Mutating a nanobody against a SHOCT domain-containing protein

The target is a SHOCT domain-containing protein from Christensenella massiliensis: MYNLYVSTDENNIVTAMYLDLFEEPKEGDIAAESFEGEYDFSLHCGRVLQDNDGHYNYKISDGRLMLRTDSEKADDTLPETAEEKAEKFDALSALLVEKGILTQEEMDGLMAKTDETEGKV

The starting nanobody, numbered sequentially along its chain: QVQLQESGGGLVMTGGSLRLSCAVSGRTSNIFPVAWFRQAPGKEREFVSGMVLSDGKTYSADSVKDRFTISRDKTKNTVYLQMNSLKPEDTAVYYCAAFETRDPGRSYTFFDRKYWGQGTQVTVSS

Every structure and outcome here is computed, and none has been confirmed by experiment.

The first round combines Ser29Ala in CDR1, Tyr59Ile in CDR2 and Phe111Trp in CDR3. Ser29 touches target Glu118, Tyr59 meets target Tyr39 and Phe41, and Phe111 lies against target Phe41 and Val48 while bonding backbone to backbone with Leu49. The predicted verdict is an impaired binder. The variant cannot be placed reliably, and no single mutation can be blamed. The starting design remains the parent.

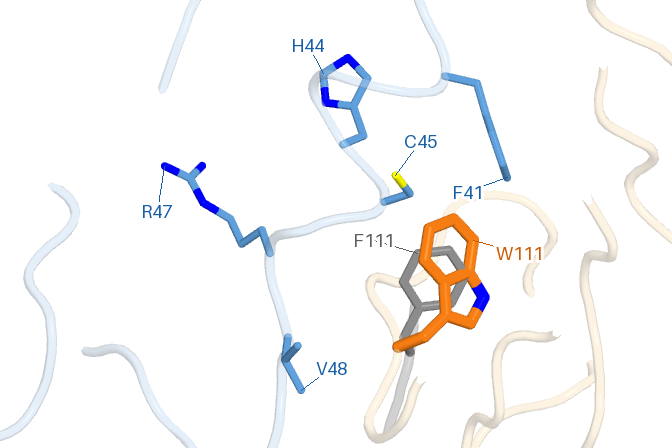
Phe111Trp near target Phe41, Cys45 and Val48, with the old side chain gray, the new one orange and target residues blue. In every panel, a dashed line is a polar contact in that particular model; the text follows the consensus of the predictions, so the two can differ.

Ile31Val shortens a CDR1 residue that makes no steady target contact. The mutation is predicted to spare affinity. Valine makes no steady contact either. Elsewhere, binder Val24 and Leu53 lose target Val121 and Ser29 loses target Glu118, so these contacts with the target's tail seem to count for little. The parent stays.

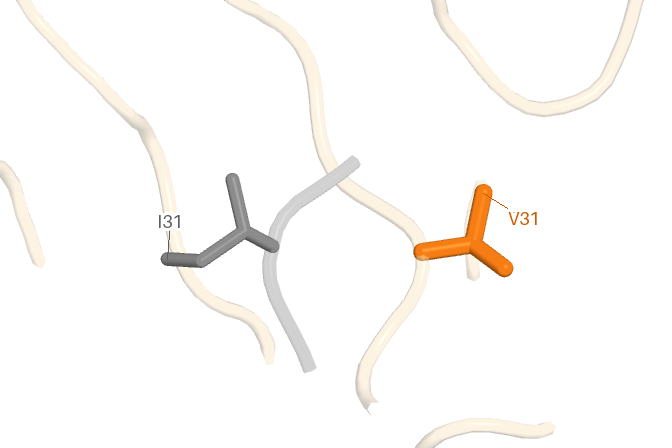
Ile31Val, with the old binder laid onto the new pose and no target residue close enough to draw.

Asp112Trp replaces a CDR3 residue whose backbone hydrogen-bonds to that of target Gln50. Computationally, this binder compares favorably with the parent. Trp112 forms backbone bonds with both Leu49 and Gln50 and rests against both, while binder Arg113 gains a hydrogen bond to Gln50. The large ring probably buries surface that aspartate could not, outweighing a few contacts lost elsewhere. This variant becomes the parent.

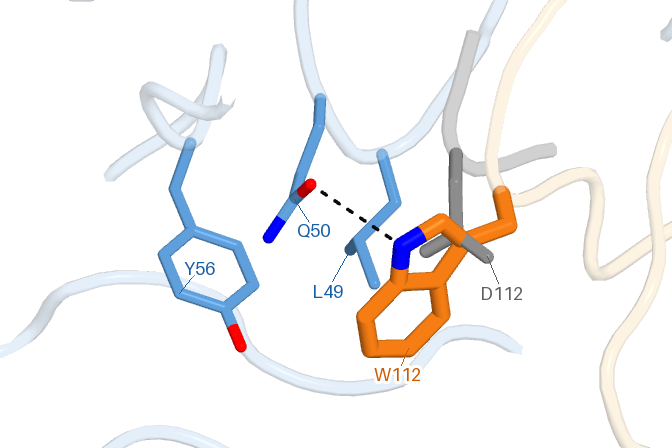
Asp112Trp beside target Leu49, Gln50 and Tyr56.

Ala35Gly, Tyr59Thr and Phe111Thr come together. Ala35 in CDR1 grazes target Phe41, Tyr59 meets Tyr39 and Phe41, and Phe111 now covers Phe41, Cys45 and Val48. The variant is predicted to engage the target far less strongly than the parent and has no dependable placement. All three mutations shrink side chains around target Phe41, which may leave it poorly covered, though their effects cannot be separated.

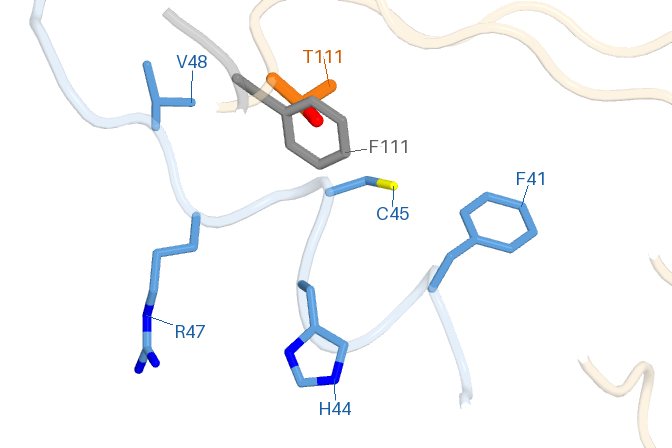
Phe111Thr near target Phe41, Cys45 and Val48.

Tyr108Met changes a CDR3 residue that lies against target Phe22 and Tyr39 and hydrogen-bonds to Tyr39 through its backbone. The computed verdict is a greatly impaired binder, with no settled binding mode. In this parent, a flexible chain may substitute poorly for a ring between two target aromatics.

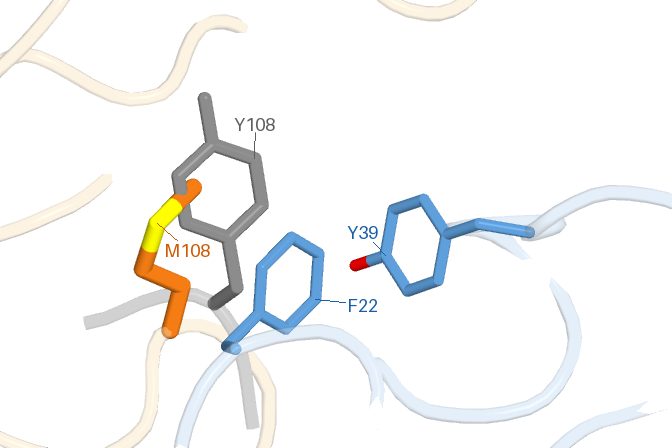
Tyr108Met beside target Phe22 and Tyr39.

Tyr108Trp puts a larger ring at the same contact with target Phe22 and Tyr39. The mutation is predicted to compromise affinity, less severely than methionine. The placement is again uncertain, but aromatic character alone does not seem sufficient, and shape may matter too. Tyr108 stays.

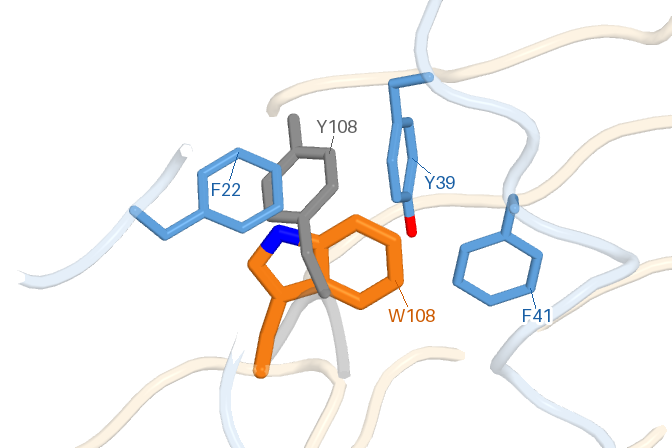
Tyr108Trp among target Phe22, Tyr39 and Phe41.

Phe99Leu alters a CDR3 residue in contact with target Phe41 and Cys45. Computationally, this binder compares very unfavorably with the parent, and no trustworthy complex emerges. Leucine is hydrophobic but may lack the reach and flat face to cover this patch.

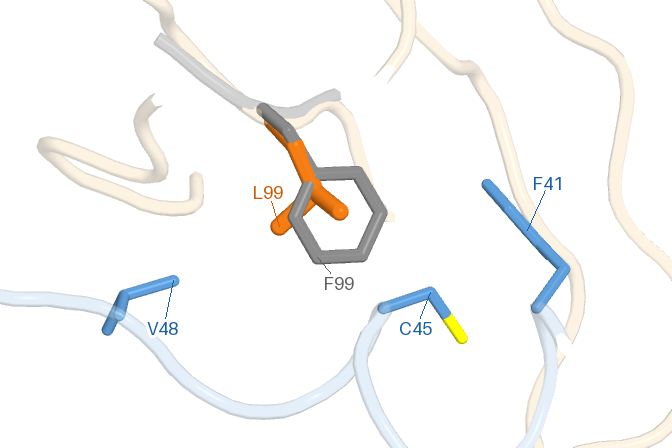
Phe99Leu near target Phe41, Cys45 and Val48.

Arg113Trp replaces the CDR3 arginine that hydrogen-bonds to target Gln50. The variant is expected to engage the target much less strongly than the parent. Its position is unresolved, but a rigid ring plausibly suits the polar stretch of Gln50, Asp51 and Asn52 less well than a flexible, charged donor.

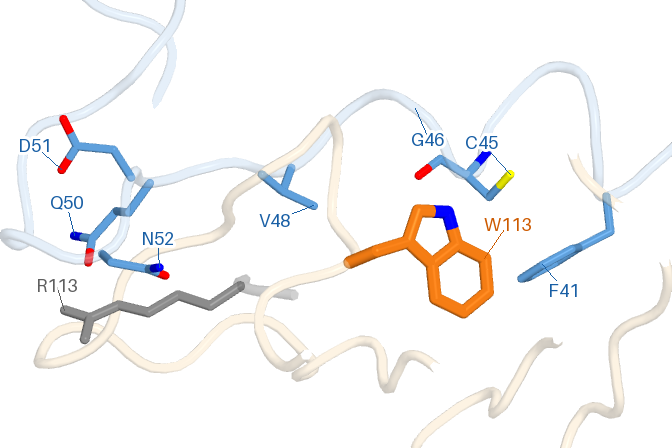
Arg113Trp, laid onto the parent's pose, near target Gln50, Asp51 and Asn52.

Arg106Pro changes a CDR3 residue that touches target Tyr18 and forms a salt bridge with Glu23, close to the like charge of Lys26. The predicted verdict is a severely impaired binder, without a credible placement. Proline cannot form the salt bridge and may also distort the loop.

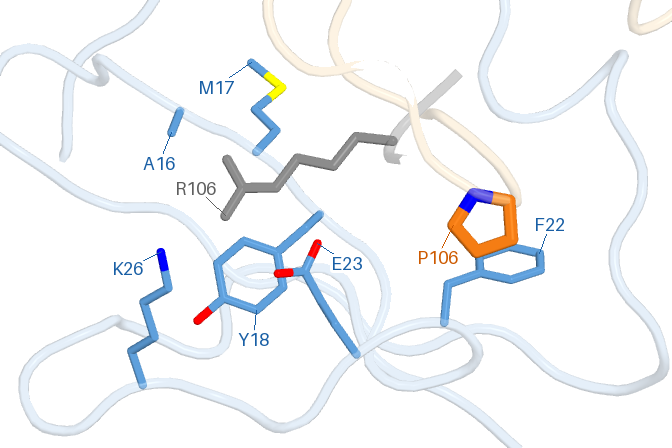
Arg106Pro, laid onto the parent's pose, near target Tyr18, Glu23 and Lys26.

Arg106Tyr offers a neutral ring to the same target residues, Tyr18 and Glu23. The mutation is computed to reduce affinity. Tyrosine touches both and hydrogen-bonds to Glu23, while binder Lys114 loses a bond to the backbone of target Cys45. The retained contacts may explain why it fares better than proline, and both results suggest that the salt bridge is worth the nearby repulsion. Arg106 stays.

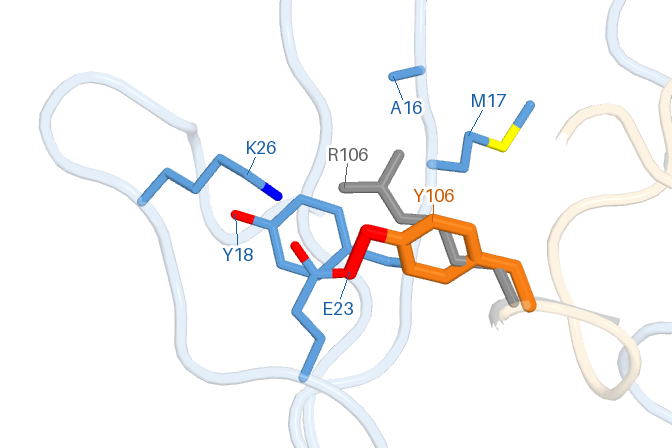
Arg106Tyr beside target Tyr18, Glu23 and Lys26.

Phe99Met returns to the binder ring that meets target Phe41 and Cys45. Computationally, this binder falls far below the parent and cannot be positioned with confidence. Taken with leucine, it suggests that the site needs the ring as well as hydrophobicity.

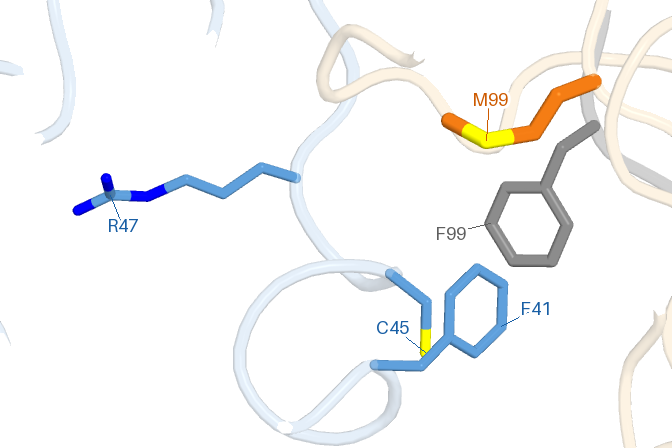
Phe99Met near target Phe41, Cys45 and Arg47.

Arg113Phe puts a nonpolar ring in place of the hydrogen-bond partner of target Gln50. The variant is predicted to engage the target far more weakly than the parent, with no clear binding mode. As with tryptophan, losing arginine's charge and flexible hydrogen bonding is a likely cause.

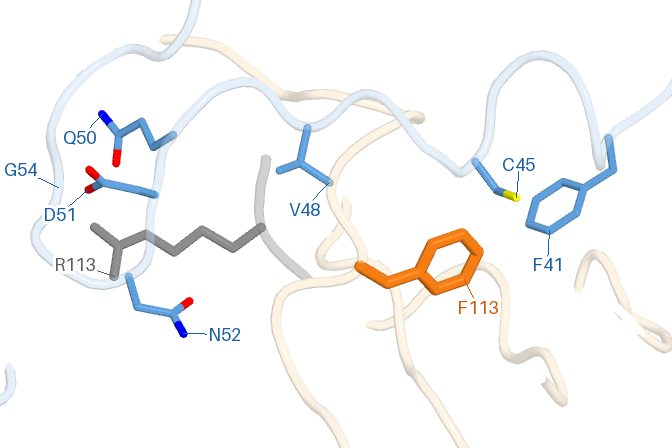
Arg113Phe, laid onto the parent's pose, near target Gln50, Asp51 and Asn52.

Val52Ile lengthens a CDR2 residue that only brushes target Phe41. The computed verdict is an improved binder. Ile52 now sits against the Phe41 ring, its extra carbon probably filling a small gap. This variant becomes the parent.

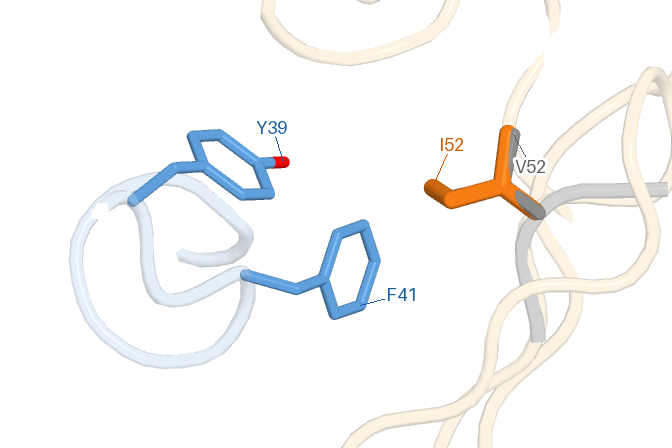
Val52Ile beside target Tyr39 and Phe41.

Tyr59His, Arg113Ser and Lys114Tyr come next. Tyr59 lies along target Tyr39, Asp40 and Phe41, Arg113 bonds to target Gln50, and Lys114 in CDR3 touches target Val48. The mutations are predicted to weaken affinity sharply, and the variant has no reliable placement. The loss fits the earlier sensitivity of Arg113, but any of the three could contribute.

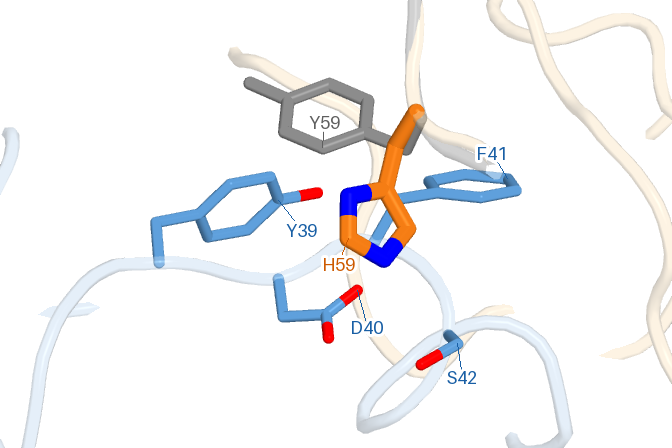
Tyr59His, laid onto the parent's pose, near target Tyr39, Asp40 and Phe41.

The next round combines Pro33Ala, Tyr108Met and Phe110Glu. Pro33 in CDR1 touches target Phe41, Tyr108 meets target Phe22 and Tyr39, and Phe110 in CDR3 lies against target Ala16 and Leu49. Computationally, this binder compares very favorably with the parent. Ala33 and Met108 keep their predecessors' contacts. Glu110 touches target Met17 and Leu49 and hydrogen-bonds to the Met17 backbone, which phenylalanine's side chain cannot do. Binder Thr28 and Asn77 also gain backbone partners in target Gly119 and Val121. The bond to the Met17 strand may help anchor CDR3, but no mutation can be credited alone. Tyr108Met was very costly by itself, so its effect apparently depends on the surrounding sequence, in a way the contacts do not explain. All three pass into the new parent.

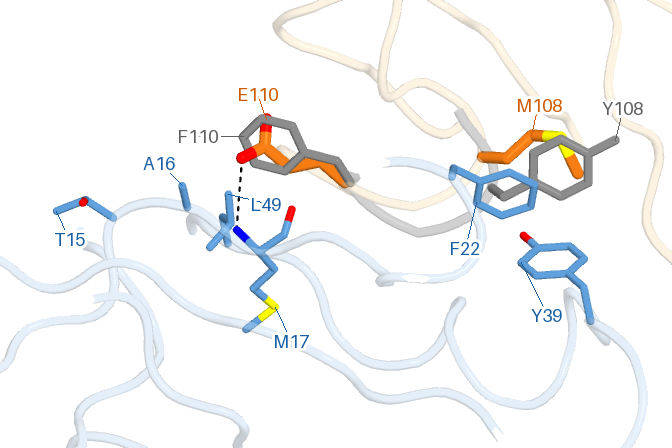
Phe110Glu and Tyr108Met near target Met17, Leu49, Phe22 and Tyr39.

Tyr59Phe removes the hydroxyl from the binder ring lying along target Tyr39, Asp40 and Phe41. The variant is predicted to engage the target about as strongly as the parent. Phenylalanine keeps the same contacts, so the hydroxyl appears dispensable. The parent retains Tyr59.

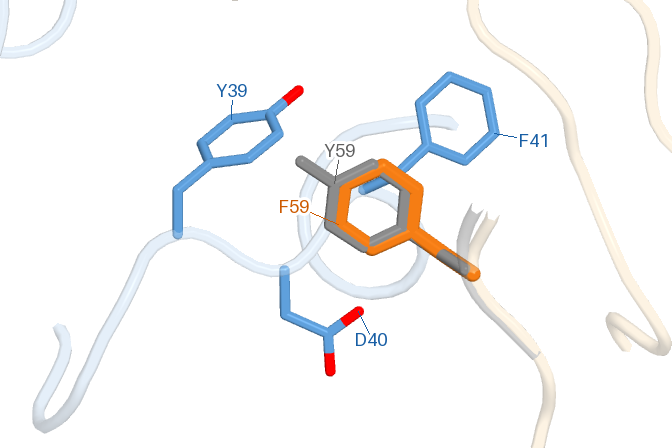
Tyr59Phe beside target Tyr39, Asp40 and Phe41.

The best design carries Pro33Ala, Val52Ile, Tyr108Met, Phe110Glu and Asp112Trp. It is predicted to bind far better than the starting nanobody, with moderate confidence in the modelled interface.

Its sequence is: QVQLQESGGGLVMTGGSLRLSCAVSGRTSNIFAVAWFRQAPGKEREFVSGMILSDGKTYSADSVKDRFTISRDKTKNTVYLQMNSLKPEDTAVYYCAAFETRDPGRSMTEFWRKYWGQGTQVTVSS

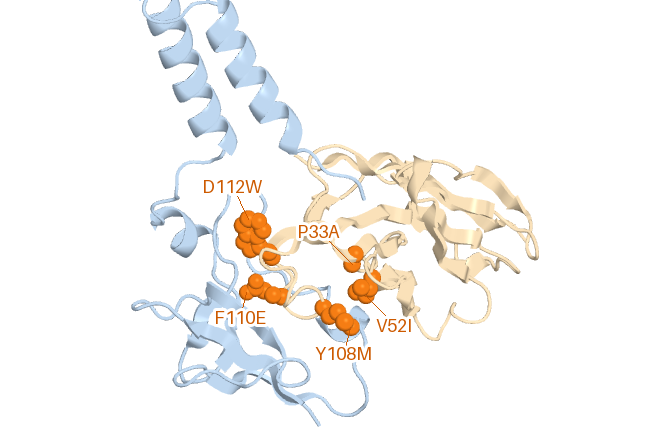
The final complex, with the target pale blue, the binder pale orange and the side chains that differ from the start as orange spheres.

The predictions favor close hydrophobic cover of target Phe41, Cys45 and Val48, with phenylalanine at binder position 99 and isoleucine at 52. Phe111 and a tyrosine or phenylalanine at 59 complete this patch, although their other replacements were tried only in combinations. Along target Leu49 and Gln50, the models favor backbone hydrogen bonds from CDR3, a bulky tryptophan at 112 and arginine at 113. Target Glu23 is best met by the positive charge of Arg106. Glu110 against the target Met17 backbone and Met108 against Phe22 and Tyr39 are supported only as a set with Ala33. The predictions disfavor leucine or methionine at 99, aromatic rings at 113, proline or tyrosine at 106, and methionine or tryptophan introduced alone at 108.